# Antibody Fv design against a TIGR04076 family protein

The target is a TIGR04076 family protein from Candidatus Thorarchaeota, possibly a single domain: MKGRVKITVIKTFSPEEVFGHEILRDGKPIQACSYEVGEEFIMDHHLNRPKEFCGQAWHDLYNTLMIYYYGGDYDYPEPGVTYQPCSDGIRPVIFKIEKMRE

Starting Fv, numbered sequentially along each chain: VH: EVQLQQSGPELVKPGASVKISCKTSGYEVEDHLTYWVKQSLGKSLEWIGGNIPNLDYKTYKQFFKGKATLTVDKSSSTAYMELRSLTSEDSAVYYCARPLVNSRRTLKFWGQGTSVTVSS VL: DIVMTQSQKFMSTSVGDRVSVTCKSSQNVDILLAWYQQKPGQSPKALIYSADDRFSGVPDHFTGSGSGTDFTLTISNVQSADLAEYFCQQGKSSSITFGGGTKLEIK

Here is the predicted structure of the unmutated complex.
């Protein structure tokens, strides 16, 4: 059964939180990704990436988004809900991915 | 339908505190980010902060740290902002708002505003 | 903070005209730019997000454009109902900032 899929930002990590110290680029500390915790994105029946959603993160989540859209389910940690990070190992973002039902 | 309804106008003395309520309907207030925005007469909008209780997340603009406190009462579906140590510079209309889905920090849903007047 | 500048504080126009409201950010905000309309005594109403996407129910004579640091809200075929103040807002930074506003007058 096809259905929309919701992505929610649940946590961001600064490099200091990940490494215990700042990571510098060109003499400046790299900052946490600027997503706001609680931001929501929906993949609708057009299957397009929302313009304001990071392309790298979309790629990282894409397999799960497709599985969930076409009625698949990991059933972990619970039915219709899973969690995945982006692939940025310096300032990661954790996403909740859930099937929309109504 | 998503709706945000705020408490009525407040007239307060300098040094006092005020607590503005924002009663929500059409969604679970504890699962969604509630932002607060200040608008002084004849001026632009200033973001104050936001709160999403179920993720244990609060954020404040630096200027408003220590001035504003954001809370949510899940049982009444109501978000609150308390402003303390009021001065005439705190006189403004205050809005609660909820961000849009599929957009970063765009405020789609707004309360009607609460006027706070600090009189000397 | 990212400073959002709307250099035109007031604009006067006539019904049927085309007007352009400009907004400039002090730093690159990519496409993370929204436009709001505020009529007297009302809360703001979101018109545009992602620099050029209209919200459902917003008339198609409102057009957003730009990216990076320079943004424009174009109102074609201005209507009397478009009498309002218009604000831009960046969403790139966690410290959200708004432009100073542009008041559109219909003569």

All structures and binding effects here are computational predictions, not measurements.

## Step 1: heavy Leu33Lys, light Ser94Tyr

Predicted affinity sinks below that of the starting design, which remains the current lead. Heavy Lys33 in CDR-H1 adds a salt bridge to leucine's packing on target Glu36, and light Tyr94 packs there too. However, heavy Tyr35, Arg98 and Ser103 lose contacts with target Glu36, Glu40 and Glu52, respectively, which may outweigh the gains.

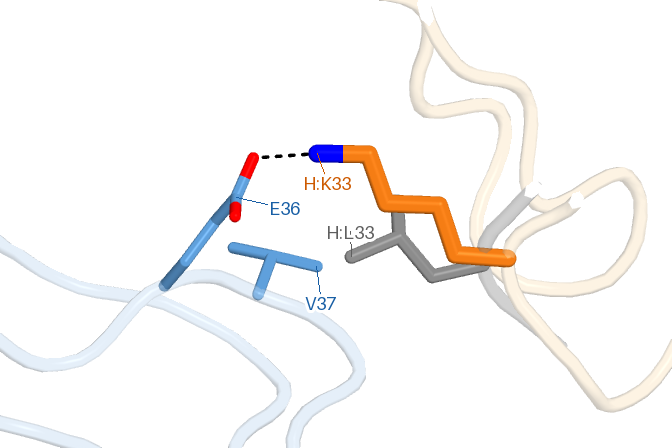
Heavy Leu33Lys near target Glu36 and Val37, with the old side chain gray, the new one orange and the target blue. Here and below, any dashes link polar atoms that lie close in one sampled model; the text goes by what most predictions agree on, which may be fewer bonds.

## Step 2: heavy Arg104His, light Tyr49His

The predicted result is much worse. In CDR-H3, heavy Arg104 hydrogen-bonds to target Ser34, pairs with Glu39 and lies against Tyr35, Phe41 and Glu52. Histidine reaches only target Lys51 and Glu52, probably leaving that patch underfilled. Light position 49, in the framework, loses only a marginal contact.

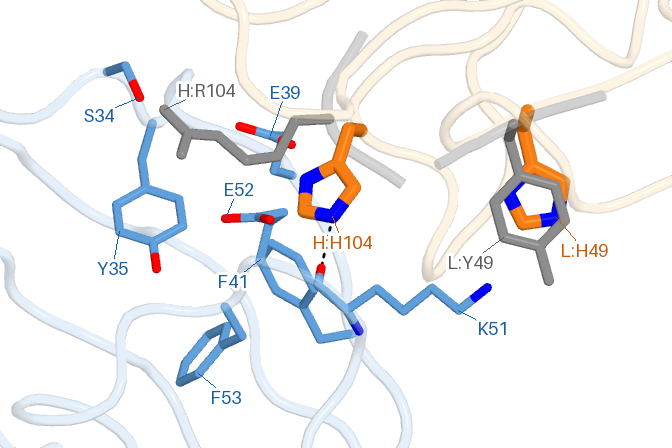
Heavy Arg104His and light Tyr49His with target Tyr35, Glu39, Phe41 and Glu52.

## Step 3: heavy Thr59Arg, heavy Asn102Lys

The prediction is sharply reduced binding, with no reliable model of the complex. Heavy Thr59 only grazes target Glu36, but heavy Asn102 bonds to the backbones of target Glu40 and Ile42 and packs on Pro50. Lysine may fit that strand edge poorly, though either mutation could be responsible.

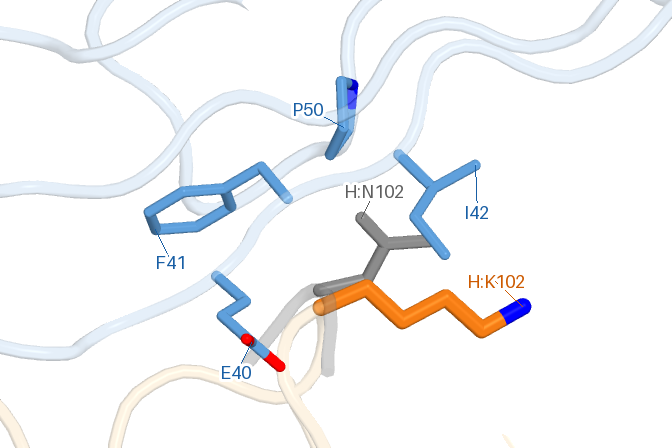
Heavy Asn102Lys, laid onto the earlier design's pose, with target Glu40, Ile42 and Pro50.

## Step 4: heavy Arg104Ile, light Ser95Pro

This pair probably gains affinity and becomes the current lead. Heavy Ile104 gives up arginine's salt bridge and bonds to target Ser34, but still packs on target Tyr35, Glu39 and Glu52 and keeps the backbone bond to Glu52. Nonpolar packing may therefore matter more here than charge. Light position 95 stays off the target, although proline could help by stiffening CDR-L3.

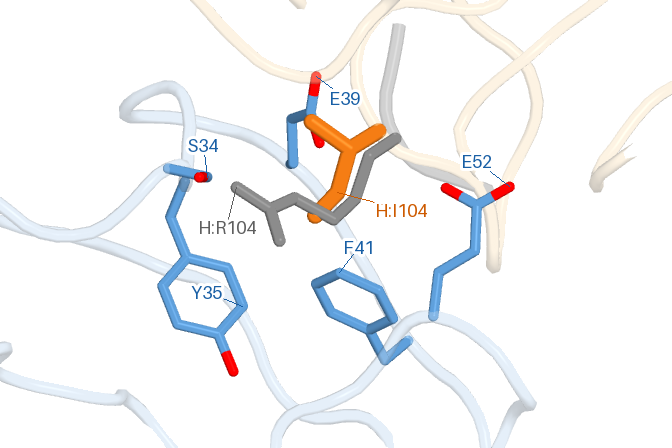
Heavy Arg104Ile with target Tyr35, Glu39, Phe41 and Glu52.

## Step 5: heavy Pro99Leu, heavy Leu100Met

The modelled hold on the target tightens, and both mutations carry forward. Neither original CDR-H3 residue makes a lasting contact, and afterwards only heavy Leu99 brushes target Glu39. Heavy Tyr35 gains a hydrogen bond to target Glu36, so the benefit may be indirect, through a resettled loop.

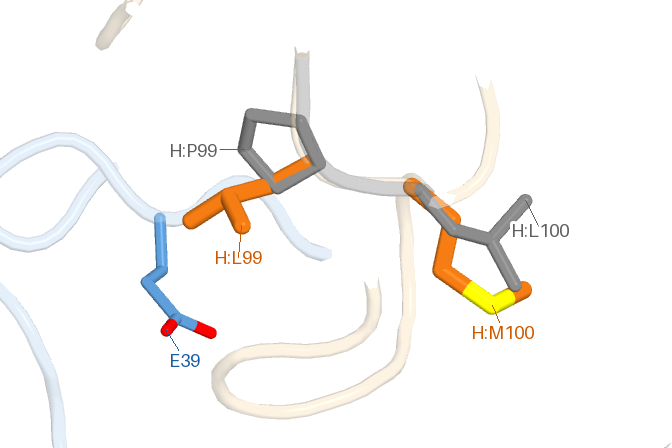
Heavy Pro99Leu and Leu100Met near target Glu39.

## Step 6: heavy Arg98Leu, light Ile31Met, light Ser50Val

These mutations produce weaker predicted binding. In CDR-L2, light Val50 packs on target Lys51 and Glu52 as serine does, but lacks a hydroxyl and loses the hydrogen bonds to Glu52. Light Met31 drops isoleucine's packing on target Lys51, and heavy Leu98 loses a faint contact with Glu40. Heavy Arg105 also loses its salt bridge to target Glu36, leaving several possible causes.

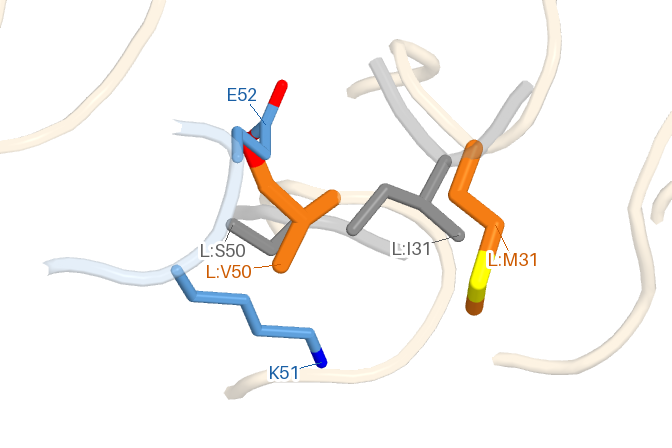
Light Ser50Val and Ile31Met with target Lys51 and Glu52.

## Step 7: heavy Tyr57Leu, light Leu32Met

Predicted affinity falls far below the current lead's. Heavy Tyr57 in CDR-H2 hydrogen-bonds to target Glu36 and packs on both Glu36 and Val37. Leucine retains only the Val37 contact, and nearby heavy Leu55 comes away from target Ile10 and Val37. Light Met32 still packs on target Glu52, making the missing tyrosine the likelier cause.

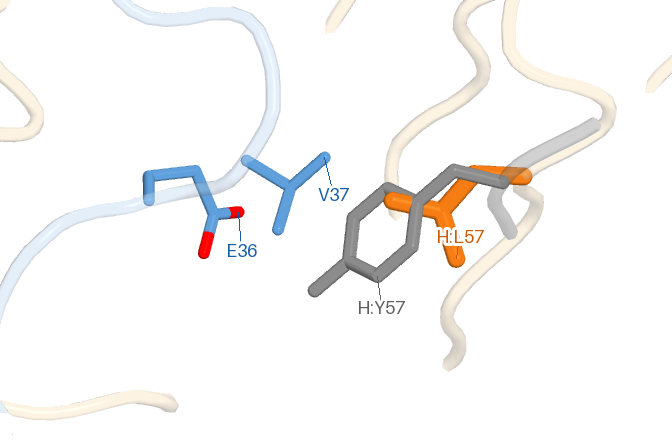
Heavy Tyr57Leu with target Glu36 and Val37.

## Step 8: heavy Tyr35His, heavy Tyr57Lys, heavy Ile104Glu

The computed outcome is far worse, and no dependable binding pose emerges. Both heavy tyrosines that hydrogen-bond to target Glu36 are removed, while an acid replaces isoleucine between target Glu39 and Glu52. Lost bonds and charge repulsion are both plausible causes.

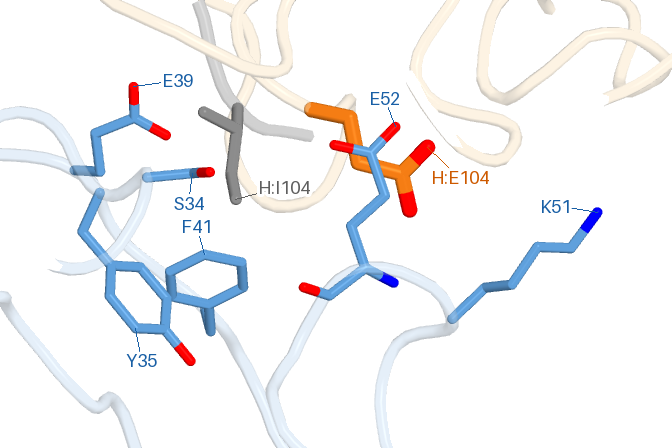
Heavy Ile104Glu, laid onto the earlier design's pose, with target Tyr35, Glu39, Phe41 and Glu52.

## Step 9: heavy Leu33Asn, light Ser50Lys

The prediction is a steep reduction in binding. Heavy Asn33 trades packing on target Glu36 for a bond to the Gly38 backbone, and heavy Tyr35 and Tyr57 lose their hydrogen bonds to Glu36. Light Lys50 merely packs on target Glu52, without serine's hydrogen bonds or a salt bridge. New salt bridges from heavy Glu30 and Asp31 to target Arg101 suggest a shifted binder.

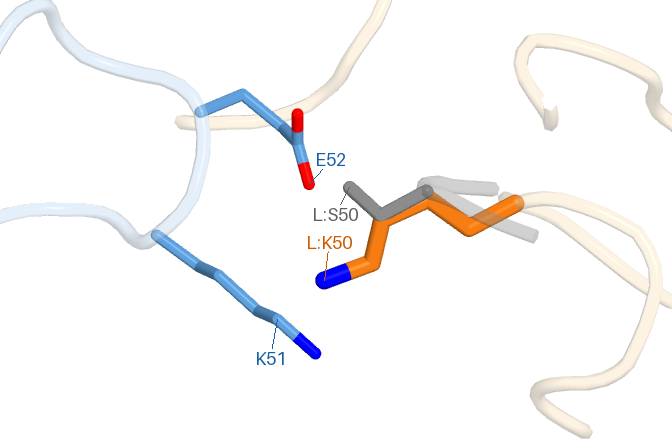
Light Ser50Lys with target Lys51 and Glu52.

## Step 10: heavy Arg105Lys, light Phe55Leu, light Ser94Asn

A gain in affinity is likely, and this variant becomes the current lead. Heavy Lys105 keeps arginine's hydrogen bonds to target Ser34 and Glu39 and its packing on Glu36, but loses the Glu36 salt bridge and a bond to the target Tyr35 backbone. Light Asn94 in CDR-L3 adds a hydrogen bond to target Glu36 that serine does not make, which may explain the gain. Light position 55 stays out of contact.

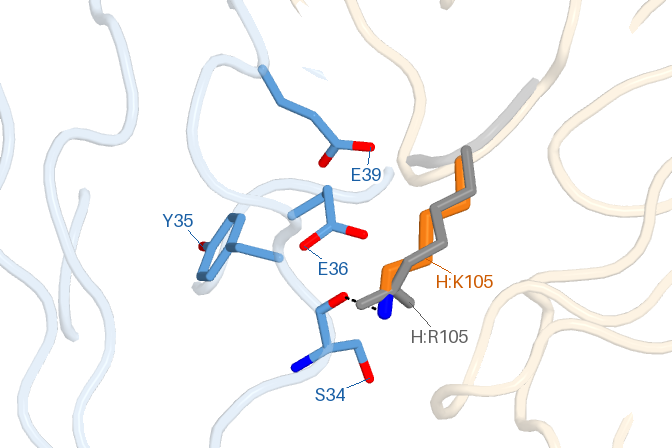
Heavy Arg105Lys with target Ser34, Glu36 and Glu39.

## Step 11: heavy Val101Met, light Ser50Thr

The predicted hold is much looser, and the binder cannot be placed with confidence. Heavy Val101 packs on target Glu40 and Ile42, where methionine may be too long. Threonine keeps the hydroxyl of light Ser50, but its extra methyl could crowd target Lys51 and Glu52.

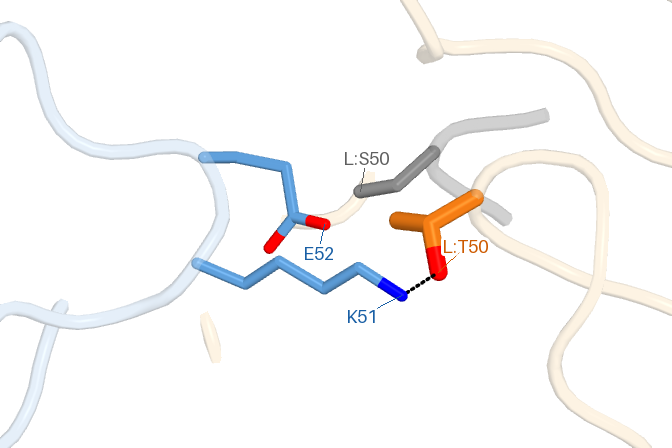
Light Ser50Thr with target Lys51 and Glu52.

## Step 12: heavy Leu33Ala, heavy Val101Ile, heavy Ser103Asp

These mutations yield far weaker computed binding and no trustworthy pose. Heavy Ser103 hydrogen-bonds to target Glu52, which aspartate would likely repel. Alanine also offers less packing against target Glu36, and isoleucine adds bulk against the target strand, so no single cause stands out.

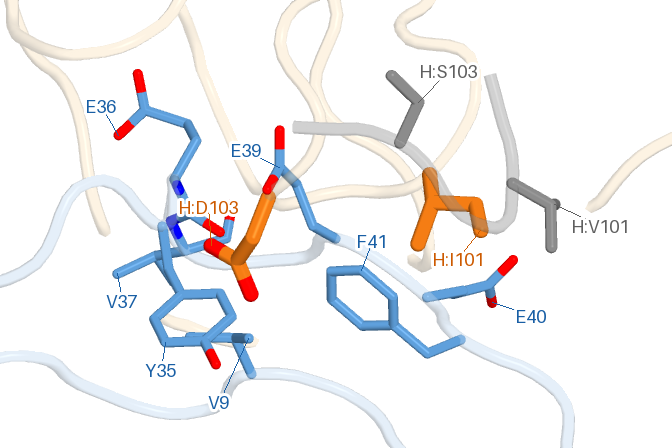
Heavy Ser103Asp and Val101Ile, laid onto the earlier design's pose, with target Glu39, Glu40 and Phe41.

## Step 13: heavy Tyr57Gly, heavy Ile104Asn, light Ser50Thr

Affinity is expected to drop well below the current lead's. Heavy Gly57 loses target Glu36 and scarcely reaches Val37. Heavy Asn104 retains only target Glu52, giving up isoleucine's packing on Ser34, Tyr35, Glu39 and Phe41. Light Thr50 makes no hydrogen bond to target Glu52, suggesting that a hydroxyl alone is not enough.

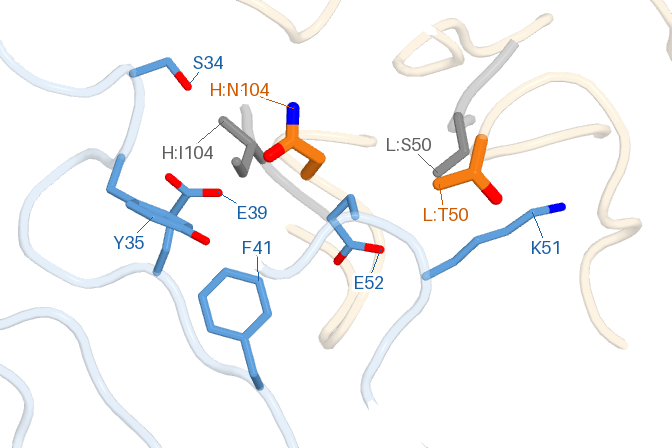
Heavy Ile104Asn and light Ser50Thr with target Tyr35, Phe41, Lys51 and Glu52.

## Step 14: heavy Ile104Asp, light Asp53Gln

The modelled result is much worse. Heavy Asp104 packs only on target Glu52 and puts a negative charge beside Glu39, a likely source of repulsion. Light Gln53 in CDR-L2 replaces a salt bridge to target Lys51 with simple packing.

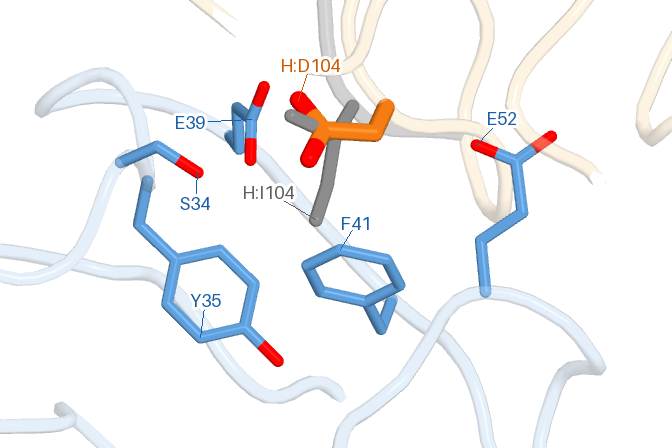
Heavy Ile104Asp with target Tyr35, Glu39, Phe41 and Glu52.

## Step 15: heavy His32Arg, light Asp53Gln

The prediction is essentially unchanged binding, so the current lead stays. Heavy Arg32 in CDR-H1 turns a glancing contact with target Glu40 into a salt bridge, but sits near the like-charged target Lys6. Light Gln53 again loses the bridge to target Lys51, and these effects may cancel. Its tolerance here points to heavy Ile104Asp as the main problem in step 14.

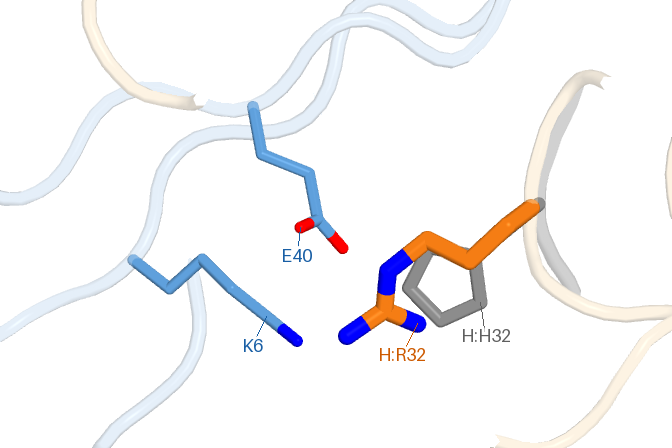
Heavy His32Arg with target Lys6 and Glu40.

## Final design

The best design comes from step 10. It carries heavy Pro99Leu, Leu100Met, Arg104Ile and Arg105Lys with light Phe55Leu, Ser94Asn and Ser95Pro. Its interface is confidently modelled, and its predicted binding is far better than the starting design's.

Final Fv: VH: EVQLQQSGPELVKPGASVKISCKTSGYEVEDHLTYWVKQSLGKSLEWIGGNIPNLDYKTYKQFFKGKATLTVDKSSSTAYMELRSLTSEDSAVYYCARLMVNSIKTLKFWGQGTSVTVSS VL: DIVMTQSQKFMSTSVGDRVSVTCKSSQNVDILLAWYQQKPGQSPKALIYSADDRLSGVPDHFTGSGSGTDFTLTISNVQSADLAEYFCQQGKSNPITFGGGTKLEIK

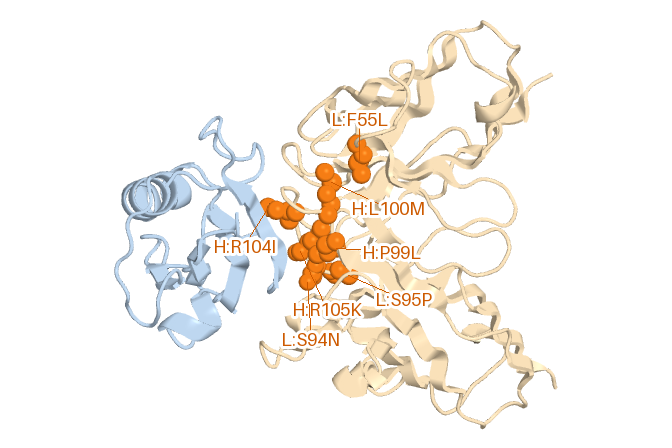
The final complex, with the target pale blue, the binder pale orange and the side chains that differ from the start as orange spheres.

## What the target wants from a binder

Mutations are tested only in groups, so single-position preferences are inferences.

The predictions favor surrounding target Glu36 with neutral hydrogen-bond donors (heavy Tyr35, heavy Tyr57 and light Asn94) and packing from heavy Leu33 and Lys105. Beside it, heavy Leu55 supplies nonpolar cover for target Ile10 and Val37.

Along the target strand from Glu39 to Ile42, they favor compact heavy Val101 and the backbone pairing of heavy Asn102, with heavy Arg98 bridging to Glu40. Heavy position 104 does best with isoleucine, whose aliphatic bulk covers target Tyr35, Glu39 and Phe41.

Target Glu52 appears to prefer small hydroxyl side chains, heavy Ser103 and light Ser50. Target Lys51 pairs with light Asp52 and Asp53, though the latter seems replaceable.

The predictions argue against acids at heavy 103 or 104, short polar residues at heavy 104, larger residues at heavy 101 or light 50, and replacing heavy Tyr57. Although the site is acidic, adding positive charge brings no predicted gain in these steps, and preserving close packing and hydrogen bonds appears to matter more.